Student: The target is a eukaryotic trafficking protein particle complex subunit, with this sequence: MPINAYFVIVAKDCPIYELEISTSKRTDQSQLKQFVLHASLDVVEELQWTTNNLYLKSIDKFNEFNIYGFVTAGNVRFLLLFENDKKNDDTIKNFFSDVFELYIKIQMNPFYELYSPITSQDFDNRVKQLANKYIT

The starting design is a 77-residue minibinder: SNLSEEEEEEIAEEILEEYIEEAKKAKNKRELYKVLRKFSRKLRREIESESAIRSTQFGFFEVFQEYFEIFEELEQQ

A model of the two together, with the target as the first chain:
């Protein structure tokens, strides 16, 4: 089964990291993904006040997209959008948790400006490895 | 809410117009995202009709994408 997913980290209303996760070549539909991402952030902003859990589970289903959310204490939001697929909840939670650990290490770097774009190639490589492990 | 459907449509149109004016002032992709989020929150506060919200959100994204593409081209220069 082909996998088409989109992972994004958002801080202070701006994406600071984006990754397309795909097992097959296809035409990029970035406009639709951005629209779905925007709508999902509205849902996250309502849900985050209703729980102390970082992992929000499935936060929205929009047409063929299943969207999962994870919010950190610093108001940094992780979103994972699946097109035409449904993943095990524990798998998604583990993916978010492992990426969060990588993100914490970024925050601990004294040269990283908090909430700025993540440009580390090592971080990108490690997130891609996690995506291969959990998503693809 | 005491607002009629027609009143909500007028308010949503005004919100979209304000968004467009602020989006024009954005200097980069980061500012553009912030404008988008600001007006998305305003829309949700003032409009209850889901169809009006969705229609207006689509307008937000059409304008967003136009400016986003311009900023991507500028970053490559």
């Amino acid at each position: 089964m082909p996998i088409n997913a989109y992972f994004v980290i958002v801080a202070k209303d701006c994406p600071i990291y984006e990754l397309e996760i795909s097992t097959s070549k296809r035409t990029d539909q970035s406009q639709l993904k951005q629209f779905v991402l925007h709508a999902s952030l509205d849902v996250v902003e309502e849900l985050q006040w209703t729980t102390n859990n970082l992992y929000l589970k499935s936060i929205d289903k929009f047409n063929e997209f299943n969207i999962y959310g994870f919010v950190t204490a610093g108001n940094v939001r992780f979103l994972l959008l699946f097109e035409n697929d449904k993943k095990n909840d524990d798998t998604i939670k583990n993916f978010f948790s492992d990426v969060f650990e990588l993100y914490i290490k970024i925050q601990m770097n004294p040269f990283y400006e908090l909430y700025s774009p993540i440009t580390s190639q090592d971080f990108d490589n490690r997130v891609k490895q996690l995506a291969n492990k959990y998503i693809t | 809410s005491n607002l009629s459907e027609e009143e909500e449509e007028e308010i949503a149109e005004e919100i979209l117009e304000e968004y467009i004016e602020e989006a024009k002032k954005a200097k980069n992709k980061r500012e553009l995202y912030k404008v988008l989020r600001k007006f998305s929150r305003k829309l949700r506060r003032e409009i209850e009709s889901e169809s009006a919200i969705r229609s207006t959100q689509f307008g937000f994204f059409e304008v967003f994408q136009e400016y986003f593409e311009i900023f991507e081209e500028l970053e490559q220069q």

How does it sit?

Tutor: Its second and third helices face the target. On the second, Y33 lies against the target's C14 and P15, while R37 and R41 reach the target's acidic D13, D42 and E45 between them. On the third, F61 meets the target's Q34, F35 and H38. All structures and outcomes here are computed, so experiments might tell a different story.

Student: Tell me what the binder mutations S40E, F61L and Q65P do to predicted affinity.

Tutor: They lower it, and the mutant has no reliable placement. S40 hydrogen-bonds to the target's H38 and D42, and glutamate could repel that aspartate. Leucine also removes an aromatic ring, and proline may distort the third helix. Any of these could be responsible.

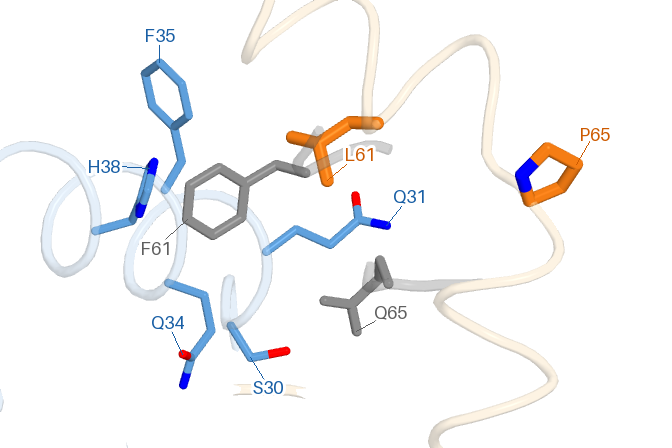
F61L and Q65P overlaid on the parent's pose near the target's Q31, F35 and H38, with old side chains gray, new ones orange and target residues blue. Here and below, any dashes link polar atoms that lie close in one sampled model; a bond that most other predictions lack is treated as absent in the text.

Student: Is the binder predicted to bind better with L36Y?

Tutor: No, worse. L36, on the second helix, rests against the target's H38. With tyrosine the docking becomes uncertain, perhaps because the ring needs too much room.

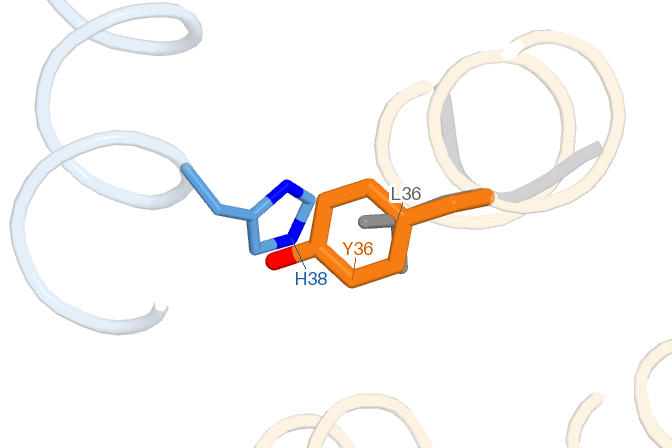
L36Y overlaid beside the target's H38.

Student: Would K34G, L36F and R41Y be expected to raise or lower binding?

Tutor: Lower it, most likely, and no dependable pose emerges. Glycine removes the side chain touching the target's C14, position 36 again gets a ring, and tyrosine cannot keep R41's salt bridges to the target's D13 and E45. Their effects can't be separated.

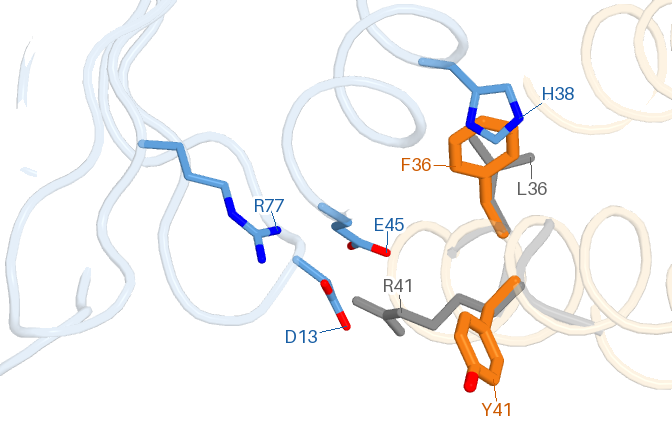
R41Y and L36F overlaid near the target's D13, H38 and E45.

Student: Will Y33T, R37I and R41K let the modelled binder engage more strongly?

Tutor: No, less strongly, with its placement unresolved. Threonine gives up the ring lying on the target's C14 and P15, and isoleucine loses the charge that pairs with the target's D42 and E45. Lysine stays positive, but can't be judged in this company.

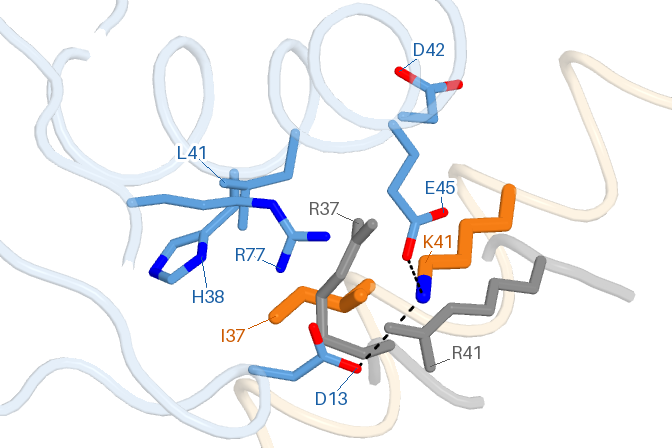
R37I and R41K near the target's D13, D42 and E45.

Student: Sort Q57L with F64W by prediction: stronger binder, weaker binder, or no change.

Tutor: Stronger binder, so this becomes the parent sequence. On the third helix, Q57 only grazes the target and F64 has no lasting contact. Now L57 reaches the target's F62, and W64 lies against its Q31 and F35. Added nonpolar contact plausibly helps, though neither mutation is tested alone.

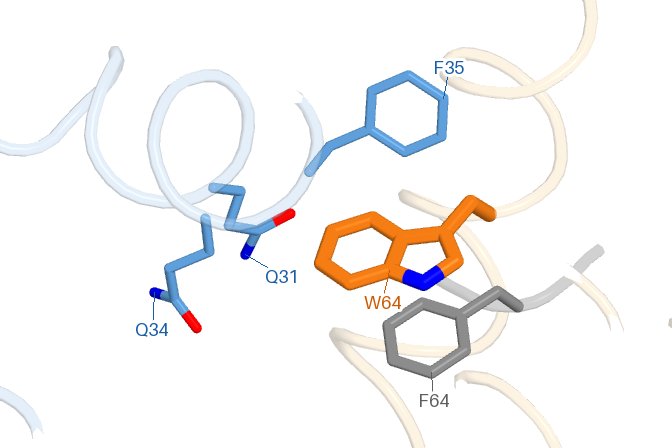
F64W with the target's Q31, Q34 and F35.

Student: What does E69L do to predicted affinity?

Tutor: It lowers it. Leucine, further along the third helix, makes fuller contact with the target's Q31 than glutamate does, so the contacts don't explain the drop.

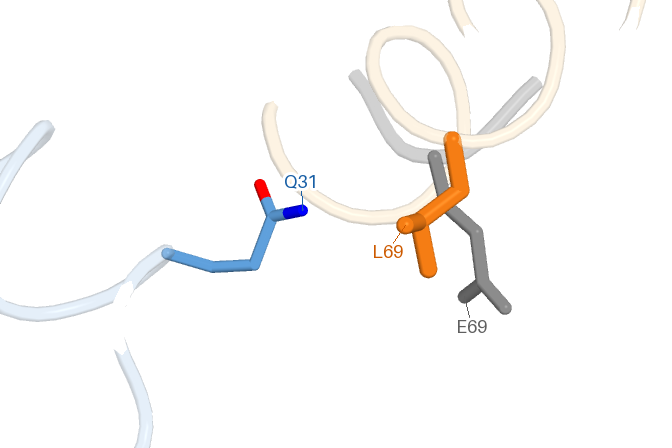
E69L beside the target's Q31.

Student: Is predicted binding better with R44S, L57P and F61L?

Tutor: No, far worse, with no trustworthy pose. In the parent sequence, R44 pairs with the target's D60, L57 touches its F62, and F61 nestles against its Q31, L32 and F35. This mutant removes the charge, puts proline in a helix and shrinks the ring to leucine, all at once.

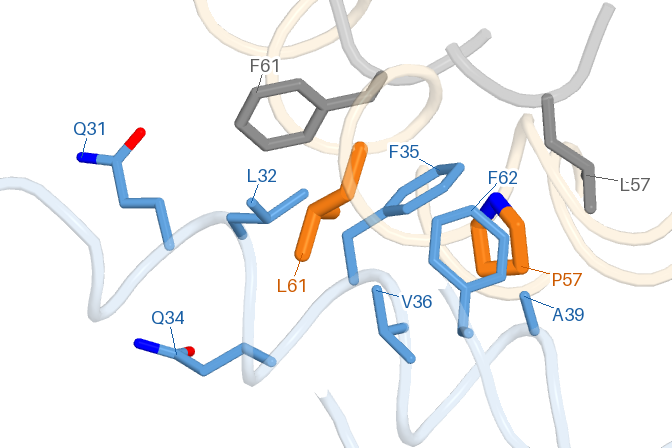
F61L and L57P overlaid near the target's L32, F35 and F62.

Student: Should we expect L36W, R41H and R54Q to raise or lower binding?

Tutor: Lower it sharply, most likely, and the docking is again unclear. Tryptophan may crowd the target's F35, which L36 now touches. The other mutations give up positive charges: R41 pairs with the target's D42 and E45, and R54 with its D60.

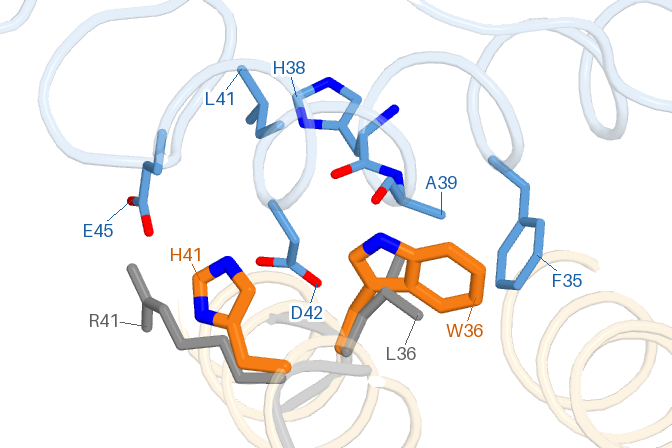
L36W and R41H overlaid near the target's F35, D42 and E45.

Student: Will F68Y and E69A make the modelled engagement stronger?

Tutor: No, weaker. Y68 keeps phenylalanine's contacts with the target's Q31 and Q34 and adds a hydrogen bond to the latter, while A69, like glutamate, just brushes the target's Q31. The contacts offer no reason, though both mutants that replace E69 fare worse.

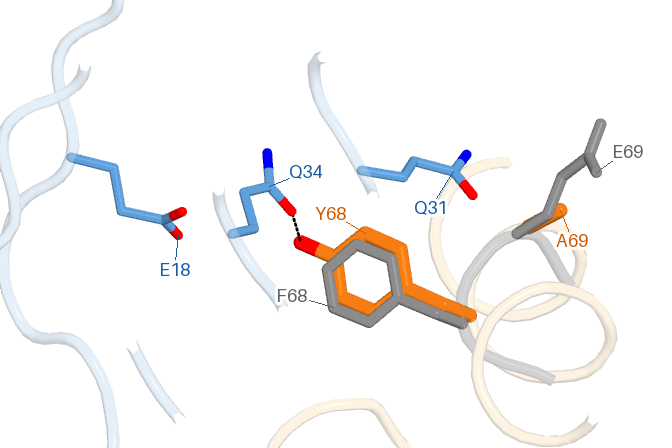
F68Y and E69A near the target's Q31 and Q34.

Student: Which predicted bin takes Y33W, R41K and E48K: stronger, weaker or unchanged?

Tutor: Stronger, and this is the new parent sequence. W33 keeps tyrosine's contacts with the target's P15 and H38 and extends to its Q34. K41 retains a backbone hydrogen bond with the target's D42 but loses the salt bridges here, and loop position 48 stays out of steady contact. The broader ring is a plausible contributor, but it isn't isolated.

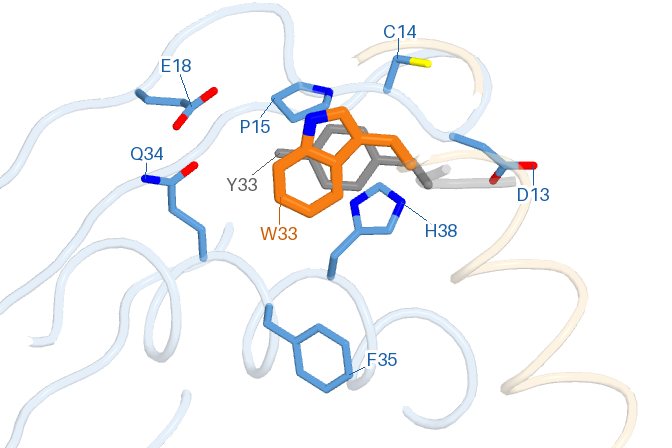
Y33W with the target's P15, Q34 and H38.

Student: Tell me what L36K, S40N and R54A do to computed affinity.

Tutor: They lower it greatly, leaving no convincing pose. Lysine brings a charge beside the target's F35 and H38, and asparagine may disturb serine's hydrogen bond to its D42. Alanine cannot reproduce R54's reach to the target's D60, K61 and F62. The blame could be shared.

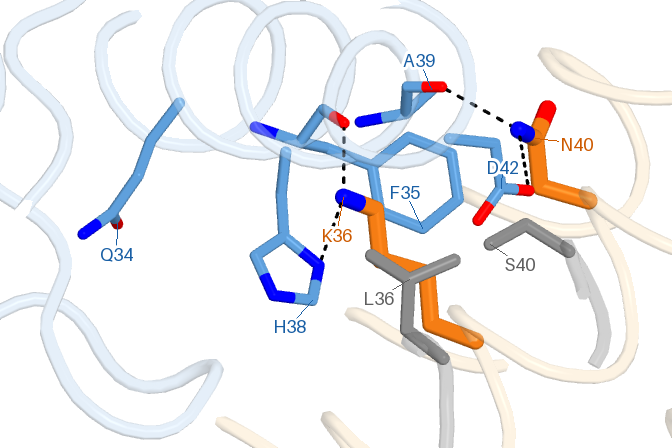
L36K and S40N near the target's F35, H38 and D42.

Student: Is the binder predicted to bind better with R37G?

Tutor: No, about the same, so the parent sequence stays. R37 forms salt bridges with the target's D13, D42 and E45, and glycine hardly touches anything. Perhaps those bridges are offset by the cost of shedding water and by the target's positive R77 nearby. New hydrogen bonds from the binder's S40 and E69 may also compensate.

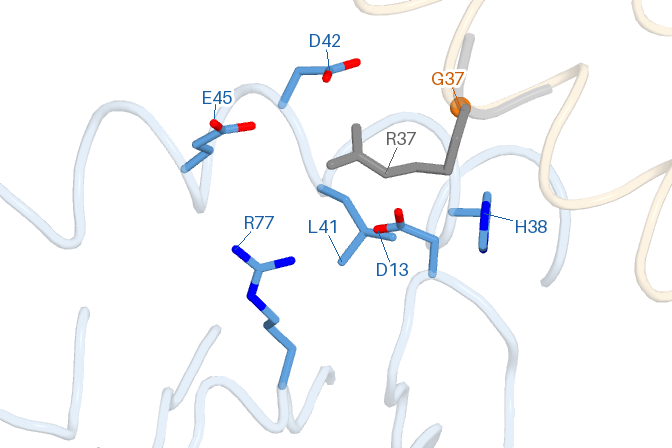
R37G near the target's D13, D42, E45 and R77.

Student: Would R54K be expected to raise or lower binding?

Tutor: Raise it, most likely, and it is carried forward. Like arginine, this third-helix lysine pairs with the target's D60, hydrogen-bonds to its K61 backbone and lies along its F62. The binder's S40 gains a hydrogen bond to the target's A39 backbone, but that also appears with R37G, so the cause is unclear.

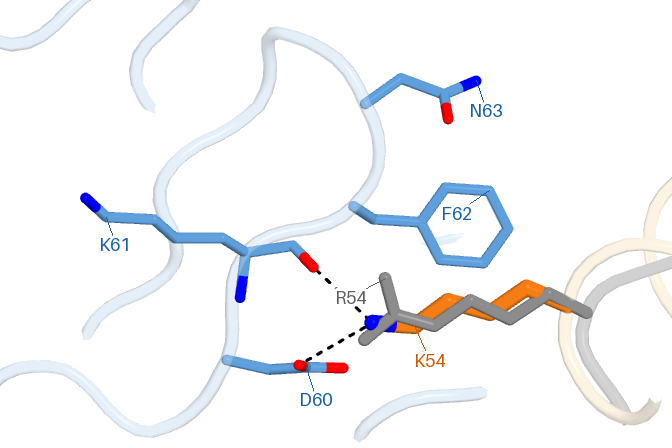
R54K with the target's D60, K61 and F62.

Student: Will K54V let the modelled binder engage more strongly?

Tutor: No, much less strongly, and the pose is no longer reliable. Short, branched valine has no amine to offer the target's D60 or K61 backbone. Since this mutation stands alone, it suggests that position 54 needs a long side chain that donates hydrogen bonds.

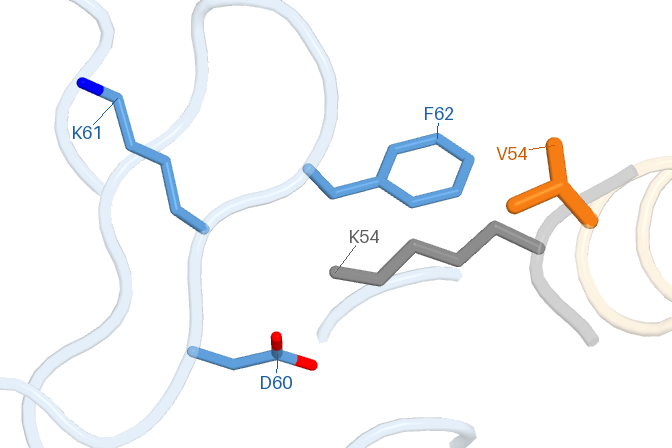
K54V near the target's D60, K61 and F62.

Student: Sort S40T, I47V and F58M by prediction: stronger, weaker or no change.

Tutor: Stronger, and all three join the parent sequence. T40 keeps the hydrogen bond to the target's D42 and trades the one to its A39 for nonpolar contact. M58 still touches the target's L32 and F62 but leaves its N63, and loop residue 47 has no steady contact either way. The binder's K54 loses its salt bridge, so that pairing seems dispensable. No single mutation can take the credit.

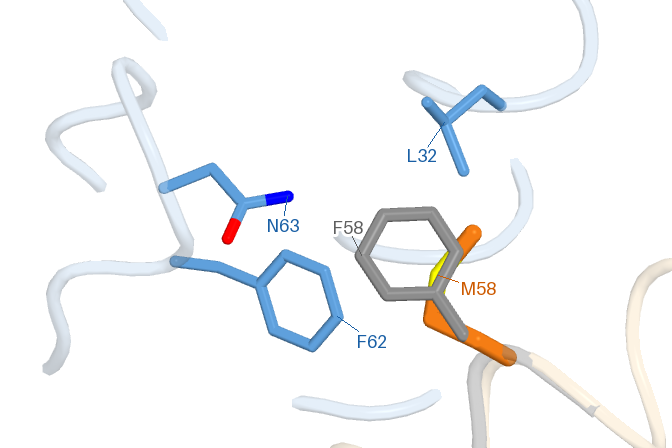
F58M with the target's L32, F62 and N63.

Student: What does L36N do to predicted affinity?

Tutor: It raises it, and the mutation is kept. Leucine leans on the target's F35, whereas asparagine only skims its F35 and H38. The binder's W64 regains contact with the target's Q31, while L57 and F68 lose some contact. A compact polar residue may let the helices settle better, which would fit the poorer mutants carrying larger residues here.

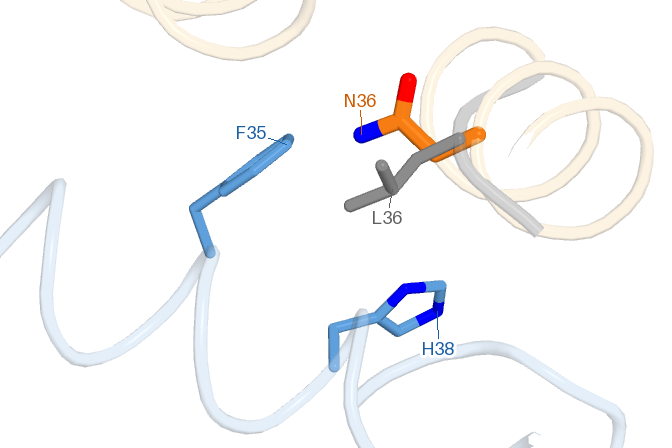
L36N beside the target's F35 and H38.

Student: Which design is best overall?

Tutor: That last mutant, which has a confidently modelled interface and is predicted to bind far better than the start: SNLSEEEEEEIAEEILEEYIEEAKKAKNKRELWKVNRKFTKKLRREVKSESAIKSTLMGFFEVWQEYFEIFEELEQQ

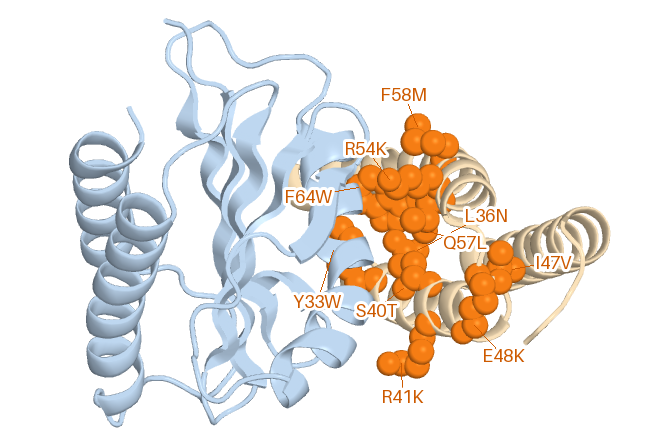
The final complex, with the target pale blue, the binder pale orange and side chains that differ from the start as orange spheres.

Student: What does this target want from a binder?

Tutor: The predictions favor nonpolar cover from the third helix. The binder's F60, F61 and W64 gather around the target's F35, its M58 meets the target's L32 and F62, and its L57 ends up against the target's A39. Position 54 does best with lysine reaching the target's K61 backbone and F62.

On the second helix, they favor a broad ring at 33 over the target's P15 and H38, a compact residue at 36, and a small hydroxyl side chain at 40 for the target's D42. The binder's K41 and R44 finish in salt bridges with the target's D42, E45 and D60, although its R37 can go with little predicted cost.

Avoid bulky rings at 36, a short nonpolar residue at 54 and leucine at 69. Helix prolines and F61L also look unpromising, though they appear only alongside other mutations.